Biochemist: A phenylalanine sits on one helix of this site, with a histidine beside it and an arginine a turn away. It belongs to a plasmid maintenance system antidote protein from Oscillatoriales.

The target sequence is: MTQPIVNQHQPNFVSPPGETLLETLQEREILVEELAAKMGISKVAIASLISGNTPITPEISLQLEQFLGIPAHFWKNRERHYREFVARSQSQAIAD

The starting binder, a 93-residue minibinder, is: PSDKEIDDILYDLPDYLLTRGYNYKRKPPNEEEFEQLVRDFVRQKLKEEGEEEVSEEEVEELLELIKKRAKERRKERRFRLFFLFIPFFLRRR

In silico complex, binder last:
Amino acid sequence: MTQPIVNQHQPNFVSPPGETLLETLQEREILVEELAAKMGISKVAIASLISGNTPITPEISLQLEQFLGIPAHFWKNRERHYREFVARSQSQAIAD
Amino acid sequence: PSDKEIDDILYDLPDYLLTRGYNYKRKPPNEEEFEQLVRDFVRQKLKEEGEEEVSEEEVEELLELIKKRAKERRKERRFRLFFLFIPFFLRRR
């Protein structure tokens, strides 16, 4: 039987970087359509970045810096730590 | 250190906090632990700059630069979201 509980001591999980992207768009009153047009990608692609289903690549991080003024390294670091968190959670779930 | 260098350091702090269970958008549950965590972040940044020994004076100097810059950024609506945590570690006068 696998362990039923992931050993995580923090009540707040590592959130996906897309949560911050959504919050930024909301705070600045920028439409998803507007950002998509600037970045040259679809609304669906932006929604996928927001949900965390699509990783923020280095190219995307540079575009986010260009259009939002938020440093690319912020997005890269958030993505890395989110993916490490996901990997740790999956590893713990797989353990017998 | 330049404004850009301070900004680069400052934008690492929200991620540092999140990975340690602190939500930078909410009041921390324990202000003493929060303050210590931010000081540890500053020490880590100074060590990454190649400093083998980090004095508390250096920590206080960089912390003050970060606080000042974060206050400026909070006034700019575009960036305010990232610096909501700053009043919590400044201690009200």
């Amino acid at each position: 039987m696998t362990q039923p509980i992931v050993n995580q001591h923090q009540p707040n999980f590592v959130s996906p970087p897309g949560e911050t992207l959504l919050e930024t768009l909301q705070e600045r009153e920028i439409l998803v359509e507007e950002l998509a047009a600037k970045m040259g990608i679809s609304k669906v692609a932006i929604a996928s970045l927001i949900s965390g289903n699509t990783p923020i690549t280095p190219e995307i991080s540079l575009q986010l810096e260009q259009f939002l003024g938020i440093p690319a390294h912020f997005w890269k670091n958030r993505e890395r730590h989110y993916r490490e968190f996901v990997a740790r959670s999956q590893s713990q779930a797989i353990a017998d | 250190p330049s404004d850009k260098e301070i900004d680069d350091i400052l934008y690492d702090l929200p991620d540092y906090l999140l990975t340690r269970g602190y939500n930078y958008k909410r009041k921390p549950p324990n202000e003493e632990e929060f303050e210590q965590l931010v000081r540890d972040f500053v020490r880590q940044k100074l060590k990454e700059e190649g400093e083998e020994e980090v004095s508390e004076e250096e920590v206080e100097e960089l912390l003050e630069l970060i606080k000042k810059r974060a206050k400026e950024r909070r006034k700019e609506r575009r960036f305010r979201l990232f610096f909501l945590f700053i009043p919590f570690f400044l201690r009200r006068r």

How do we judge a swap in the binder?

Structural biologist: Against the working design, the best one so far. The structures are predicted, and every change in binding comes from a computational model assessing them, with nothing measured.

Biochemist: What happens with R20Y, Y22Q, R78V and F79N together?

Structural biologist: Binder Arg20 and Tyr22 have no steady contacts. Binder Arg78 hydrogen-bonds with target Arg28 and Leu68, and Phe79 rests on target Gly69. Predicted affinity falls, and no reliable pose emerges. Losing the helix 4 contacts may matter, but no swap can be singled out.

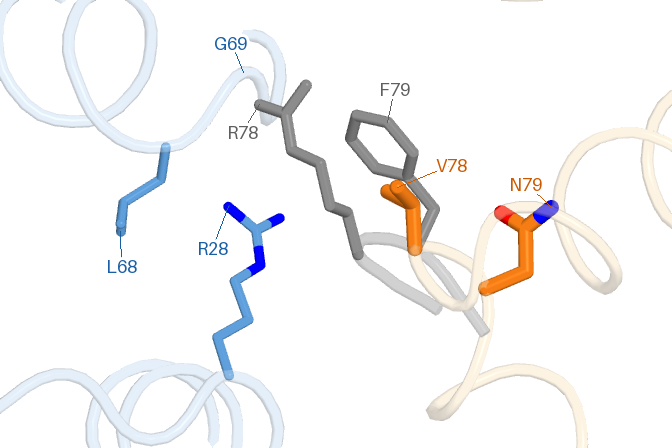
R78V and F79N near target Arg28, Leu68 and Gly69, with old side chains gray, new ones orange and target residues blue. These views use one predicted model apiece and draw its polar contacts as dashes; some don't hold up in repeat predictions, and the text doesn't count them.

Biochemist: And D8N, in helix 1?

Structural biologist: Binder Asp8 packs against target His73. Computed binding hardly moves. Asn8 only grazes the histidine, so the negative charge seems dispensable.

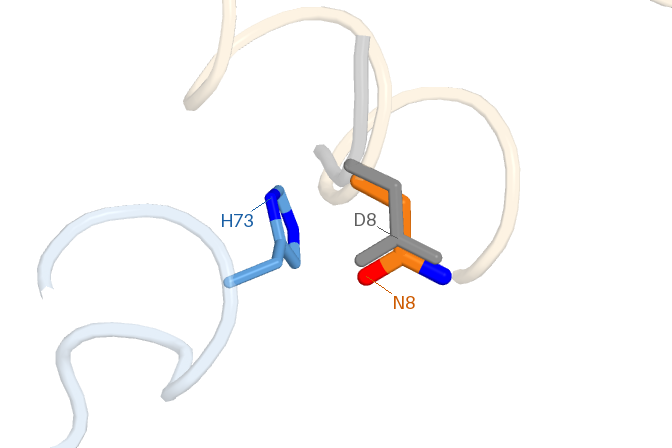
D8N beside target His73.

Biochemist: What about D15E, further along that helix?

Structural biologist: Binder Asp15 lies against target Asn77, forms a salt bridge with target Arg78 and hydrogen-bonds to His81. Computed binding goes down, and the pose becomes uncertain. Glutamate keeps the charge, so its extra length probably spoils the fit.

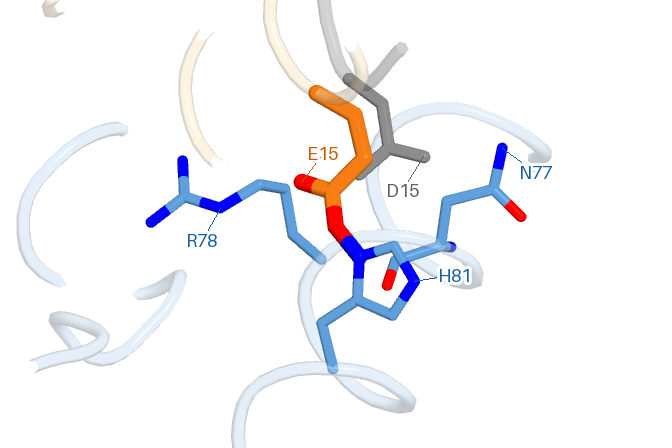
D15E with target Asn77, Arg78 and His81.

Biochemist: And D15Q?

Structural biologist: It replaces the same salt-bridging aspartate. Predicted affinity falls sharply, again without a dependable pose. Glutamine is as long as glutamate but neutral, which suggests that charge matters as well as reach.

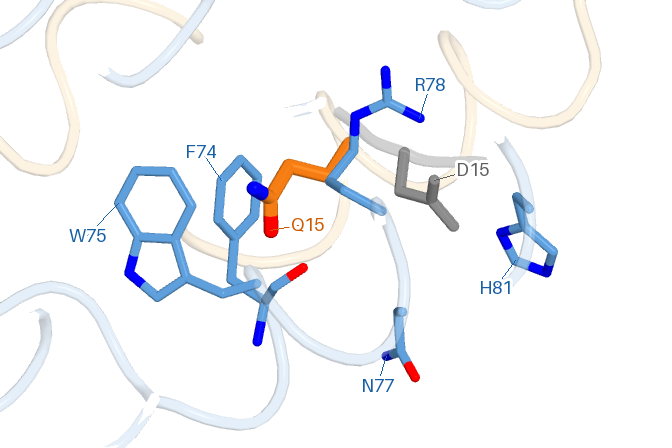
D15Q near target Phe74, Asn77, Arg78 and His81.

Biochemist: How does Y11W fare?

Structural biologist: Binder Tyr11 packs on target Ile70 and Pro71. Predicted affinity rises greatly, and this becomes the working design. Trp11 keeps those partners and reaches target Phe74, so the larger ring probably covers this hydrophobic patch better. The pose shifts too: binder Asp15 meets Phe74, and binder Thr19 hydrogen-bonds to target Arg78 and His81.

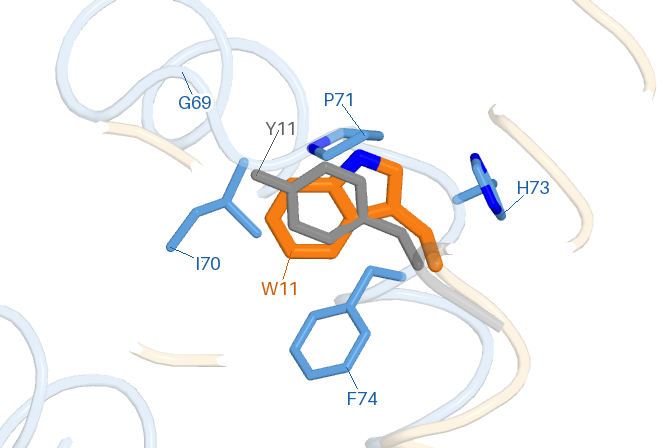
Y11W among target Ile70, Pro71 and Phe74.

Biochemist: With Trp11 in place, what do L18E, Y22Q, Y24I and R78E do?

Structural biologist: Binder Leu18 rests on target Arg78, Tyr24 on target Glu23, and Tyr22 has no steady partner. Binder Arg78 touches target Arg28 and Gly69. Computed binding goes down a long way. Glu18 bonds to target Ser15 and Arg78, and Glu78 packs on Arg28, but Ile24 loses contact. In the shifted pose, binder Asp15 leaves Phe74 and Asn77. The new salt bridge apparently cannot offset the losses.

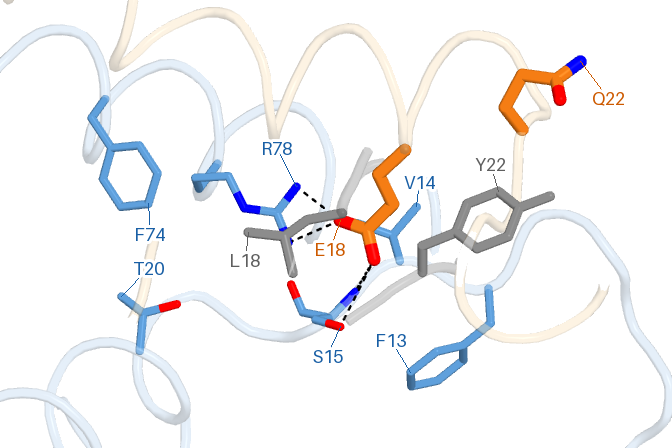
L18E and Y22Q near target Phe13, Ser15 and Arg78.

Biochemist: What about N23Y, in the loop after helix 1?

Structural biologist: Binder Asn23 hydrogen-bonds to target Ser15. Predicted affinity falls. Tyr23 instead packs against and hydrogen-bonds to target Glu23, which binder Leu81 stops touching. That may be a poor trade for the original contacts.

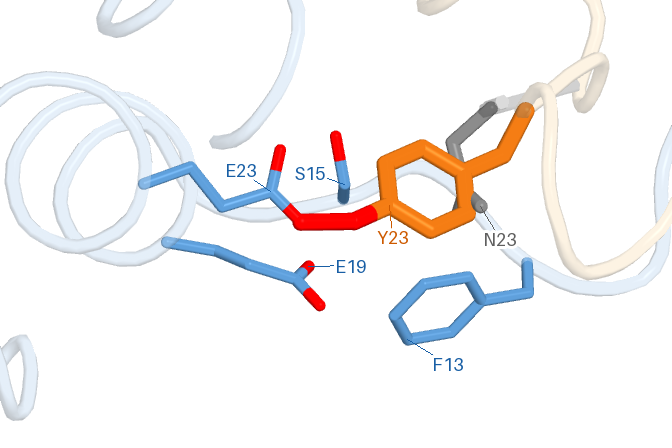
N23Y with target Ser15, Glu19 and Glu23.

Biochemist: And R78Y?

Structural biologist: Binder Arg78 packs on target Gly69 and makes a backbone hydrogen bond to Arg28. Computed binding stays about level. The pose shifts, but Tyr78 keeps that bond and leans on Arg28, while binder Phe79 takes over at Gly69. A backbone bond needs no particular side chain, which may explain the tolerance.

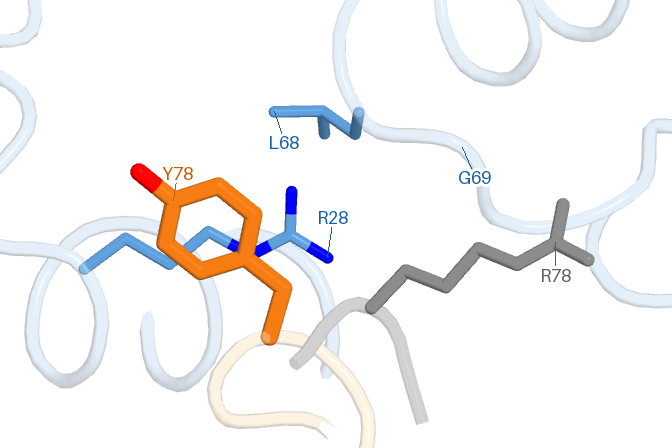
R78Y beside target Arg28, Leu68 and Gly69.

Biochemist: What does R26K do?

Structural biologist: In the binder's loop, Arg26 lies on target Phe13 and forms a salt bridge with Glu19. Predicted affinity is essentially unchanged. Lys26 merely brushes Glu19, so those contacts probably contribute little.

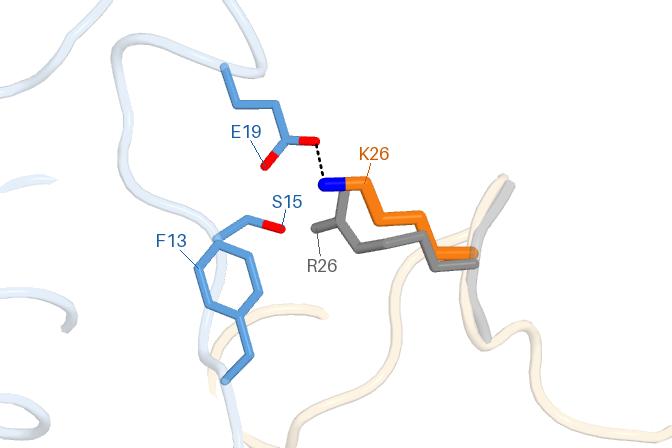
R26K near target Phe13 and Glu19.

Biochemist: Suppose we combine L18V, Y24E, R26M and L81F.

Structural biologist: Binder Leu18 touches target Arg78, Tyr24 and Leu81 touch target Glu23, and Arg26 meets Phe13 and Glu19. Computed binding goes down steeply. The pose moves, Val18 meets target Val14, and Met26 and Phe81 find no steady partners. Glu24 pairs with target Arg78 but sits near the like charges of Glu19 and Glu23, while binder Asp15 loses its salt bridge. That exchange could account for part of the drop.

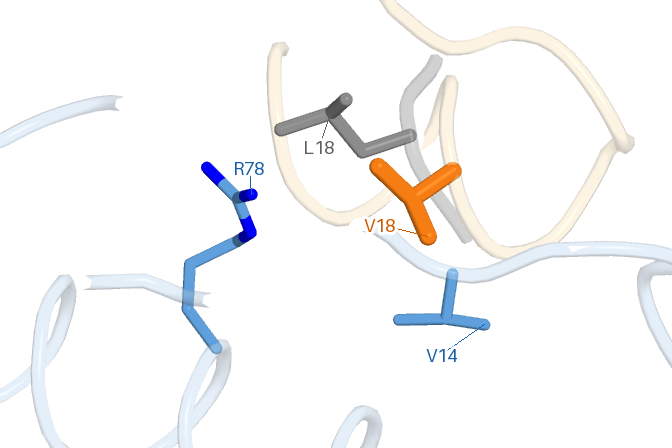
L18V with target Val14 and Arg78.

Biochemist: And G21E?

Structural biologist: Binder Gly21, in the loop, only skims target Phe13. There is a large fall in predicted affinity. Glu21 just brushes target Gln8, while binder Asp15 loses Asn77 and Leu81 loses target Glu23. The loop may need glycine's backbone freedom, though the contacts alone don't explain so big a change.

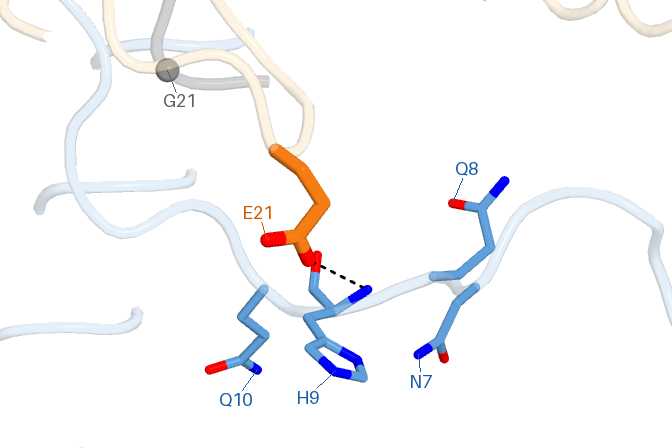
G21E near target Asn7, Gln8, His9 and Gln10.

Biochemist: What about W11L, D15Y, K25M and R80K?

Structural biologist: Binder Trp11 covers the hydrophobic patch, and Asp15 engages target Arg78 and His81. Lys25 grazes target Glu23 and Gln26, and Arg80 pairs with target Glu27. Predicted affinity falls heavily, leaving no trustworthy pose. The swaps at 11 and 15 are likely suspects, but neither is isolated.

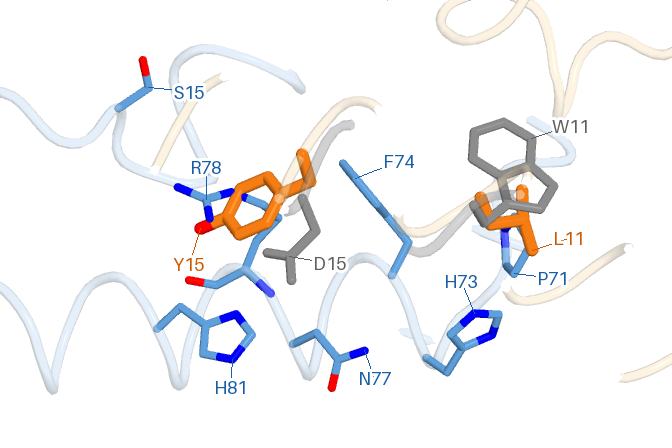
D15Y and W11L near target Pro71, Phe74, Arg78 and His81.

Biochemist: And Y22F?

Structural biologist: Binder Tyr22 has no lasting contact with the target. Computed binding holds steady. Phe22 makes none either, so the hydroxyl appears unimportant.

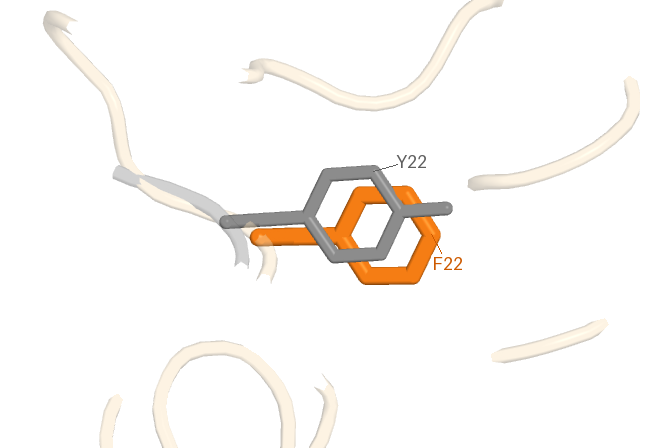
Y22F, with no target residue close enough to draw.

Biochemist: How do W11V, D15L, N23S and R26Y fare together?

Structural biologist: Binder Trp11 and Asp15 both touch target Phe74, with Asp15 also bridging to target Arg78. In the loop, Asn23 bonds to target Ser15 and Arg26 to Glu19. Computed binding goes far down, and the binder cannot be placed with confidence. Valine offers much less surface and leucine has no charge, though the loop swaps may contribute too.

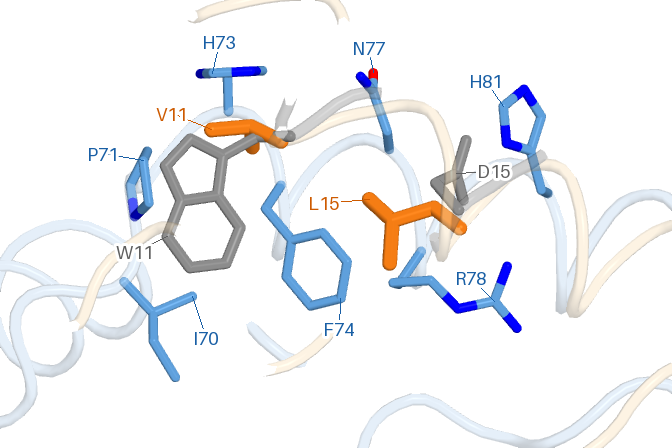
D15L and W11V near target Ile70, Phe74 and Arg78.

Biochemist: What about D8H, T19Y, R26F and F82D?

Structural biologist: Binder Asp8 touches target His73, Thr19 bonds to target Arg78 and His81, and Arg26 meets Phe13 and Glu19. Binder Phe82 has no steady contact in the working design. Predicted affinity falls markedly, with no convincing pose. Tyrosine may be too bulky for threonine's place, but any of these swaps could be responsible.

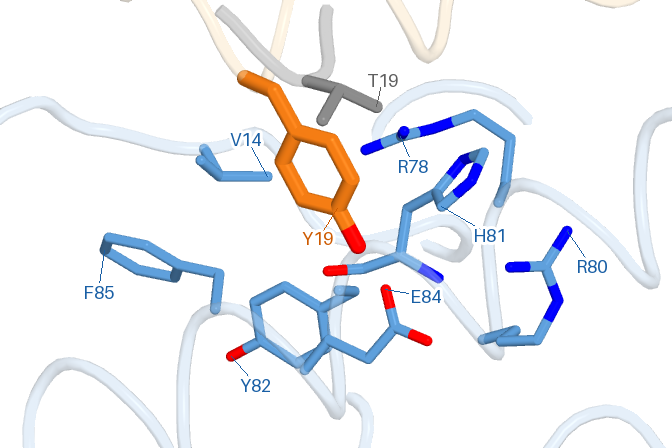
T19Y near target Arg78, His81 and Tyr82.

Biochemist: And D15F by itself?

Structural biologist: Binder Asp15 sits among target Phe74, Asn77, Arg78 and His81. Computed binding goes down sharply, and the pose is unresolved. A phenyl ring can supply neither the salt bridge nor the hydrogen bond. As with glutamate and glutamine, the inference is that this spot suits a short acid.

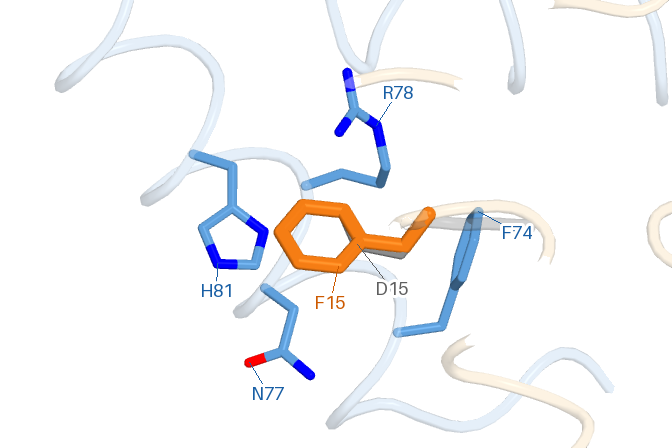
D15F among target Phe74, Asn77, Arg78 and His81.

Biochemist: What does F82E do in helix 4?

Structural biologist: Binder Phe82 packed on target Thr20, Ile70 and Phe74 in the starting design, though it has no steady partner now. Predicted affinity falls a great deal. Glu82 lands near target Glu23, the pose shifts, and binder Asp15 loses its salt bridge. Repulsion between the acids may dislodge the binder, and a charge is probably unwelcome near that hydrophobic patch.

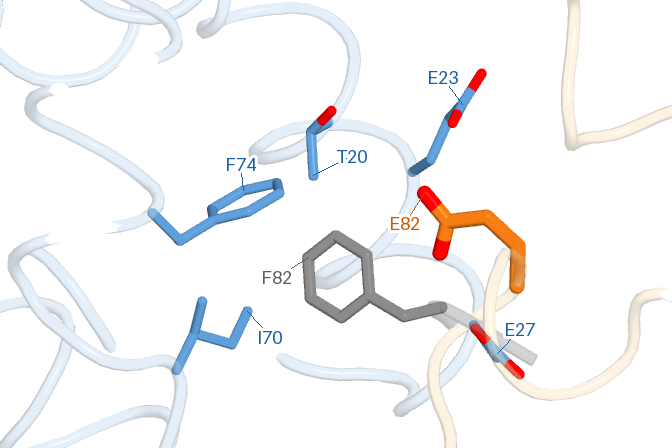
F82E near target Glu23, Ile70 and Phe74.

Biochemist: And D8N, P14M, D40E and L81I together?

Structural biologist: Binder Asp8 packs on target His73, Pro14 on Phe74 and Leu81 on Glu23, while Asp40 has no steady contact. Predicted affinity rises substantially, making this the working design. Asn8, Met14 and Ile81 keep the same partners, and Glu40 still has none. Binder Arg77 gains a hydrogen bond to the backbone of target Arg28, despite their like charges, and Leu84 meets target Glu27. Replacing proline may steady helix 1, and isoleucine may reseat helix 4. D8N alone made little difference earlier, but the credit can't be assigned.

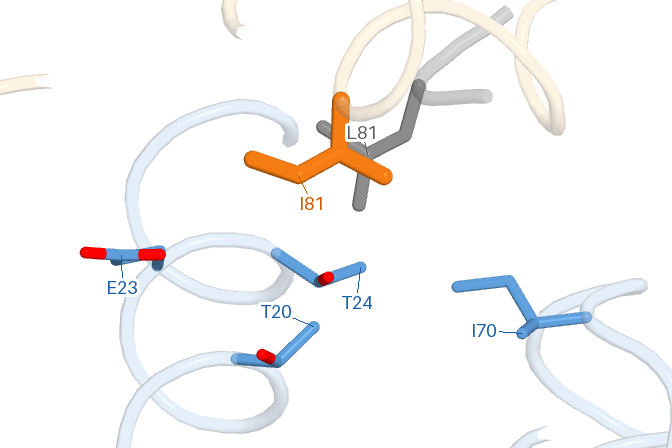
L81I with target Thr20, Glu23, Thr24 and Ile70.

Biochemist: Which design is best overall?

Structural biologist: That one, carrying Y11W plus D8N, P14M, D40E and L81I. Its computed binding is far above the start's, and its interface is confidently predicted.

Its sequence is: PSDKEIDNILWDLMDYLLTRGYNYKRKPPNEEEFEQLVREFVRQKLKEEGEEEVSEEEVEELLELIKKRAKERRKERRFRIFFLFIPFFLRRR

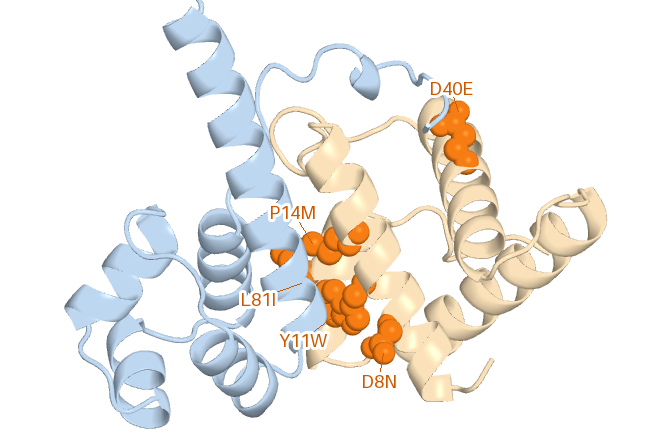
The final complex, with the target pale blue, the binder pale orange and side chains that differ from the start as orange spheres.

Biochemist: So what does this target want from a binder?

Structural biologist: The predictions favor a large aromatic, tryptophan, at binder position 11, over target Ile70, Pro71 and Phe74, and a short acid, aspartate, at 15, facing target Arg78 and His81. Binder Met14, Leu18 and Thr19 support that pair with nonpolar packing and hydrogen bonds, though none is tested alone. In the loop, the predictions favor glycine at 21 and asparagine at 23. Helix 4 presents Arg80 to target Glu27, with aliphatic side chains at 81 and 84 against Glu23 and Glu27.

Binder positions 8, 22, 26 and 78 each tolerate a swap. The things to avoid, by these predictions, are a longer or uncharged side chain at 15, glutamate at 21, tyrosine at 23 and an acid at 82, near target Glu23.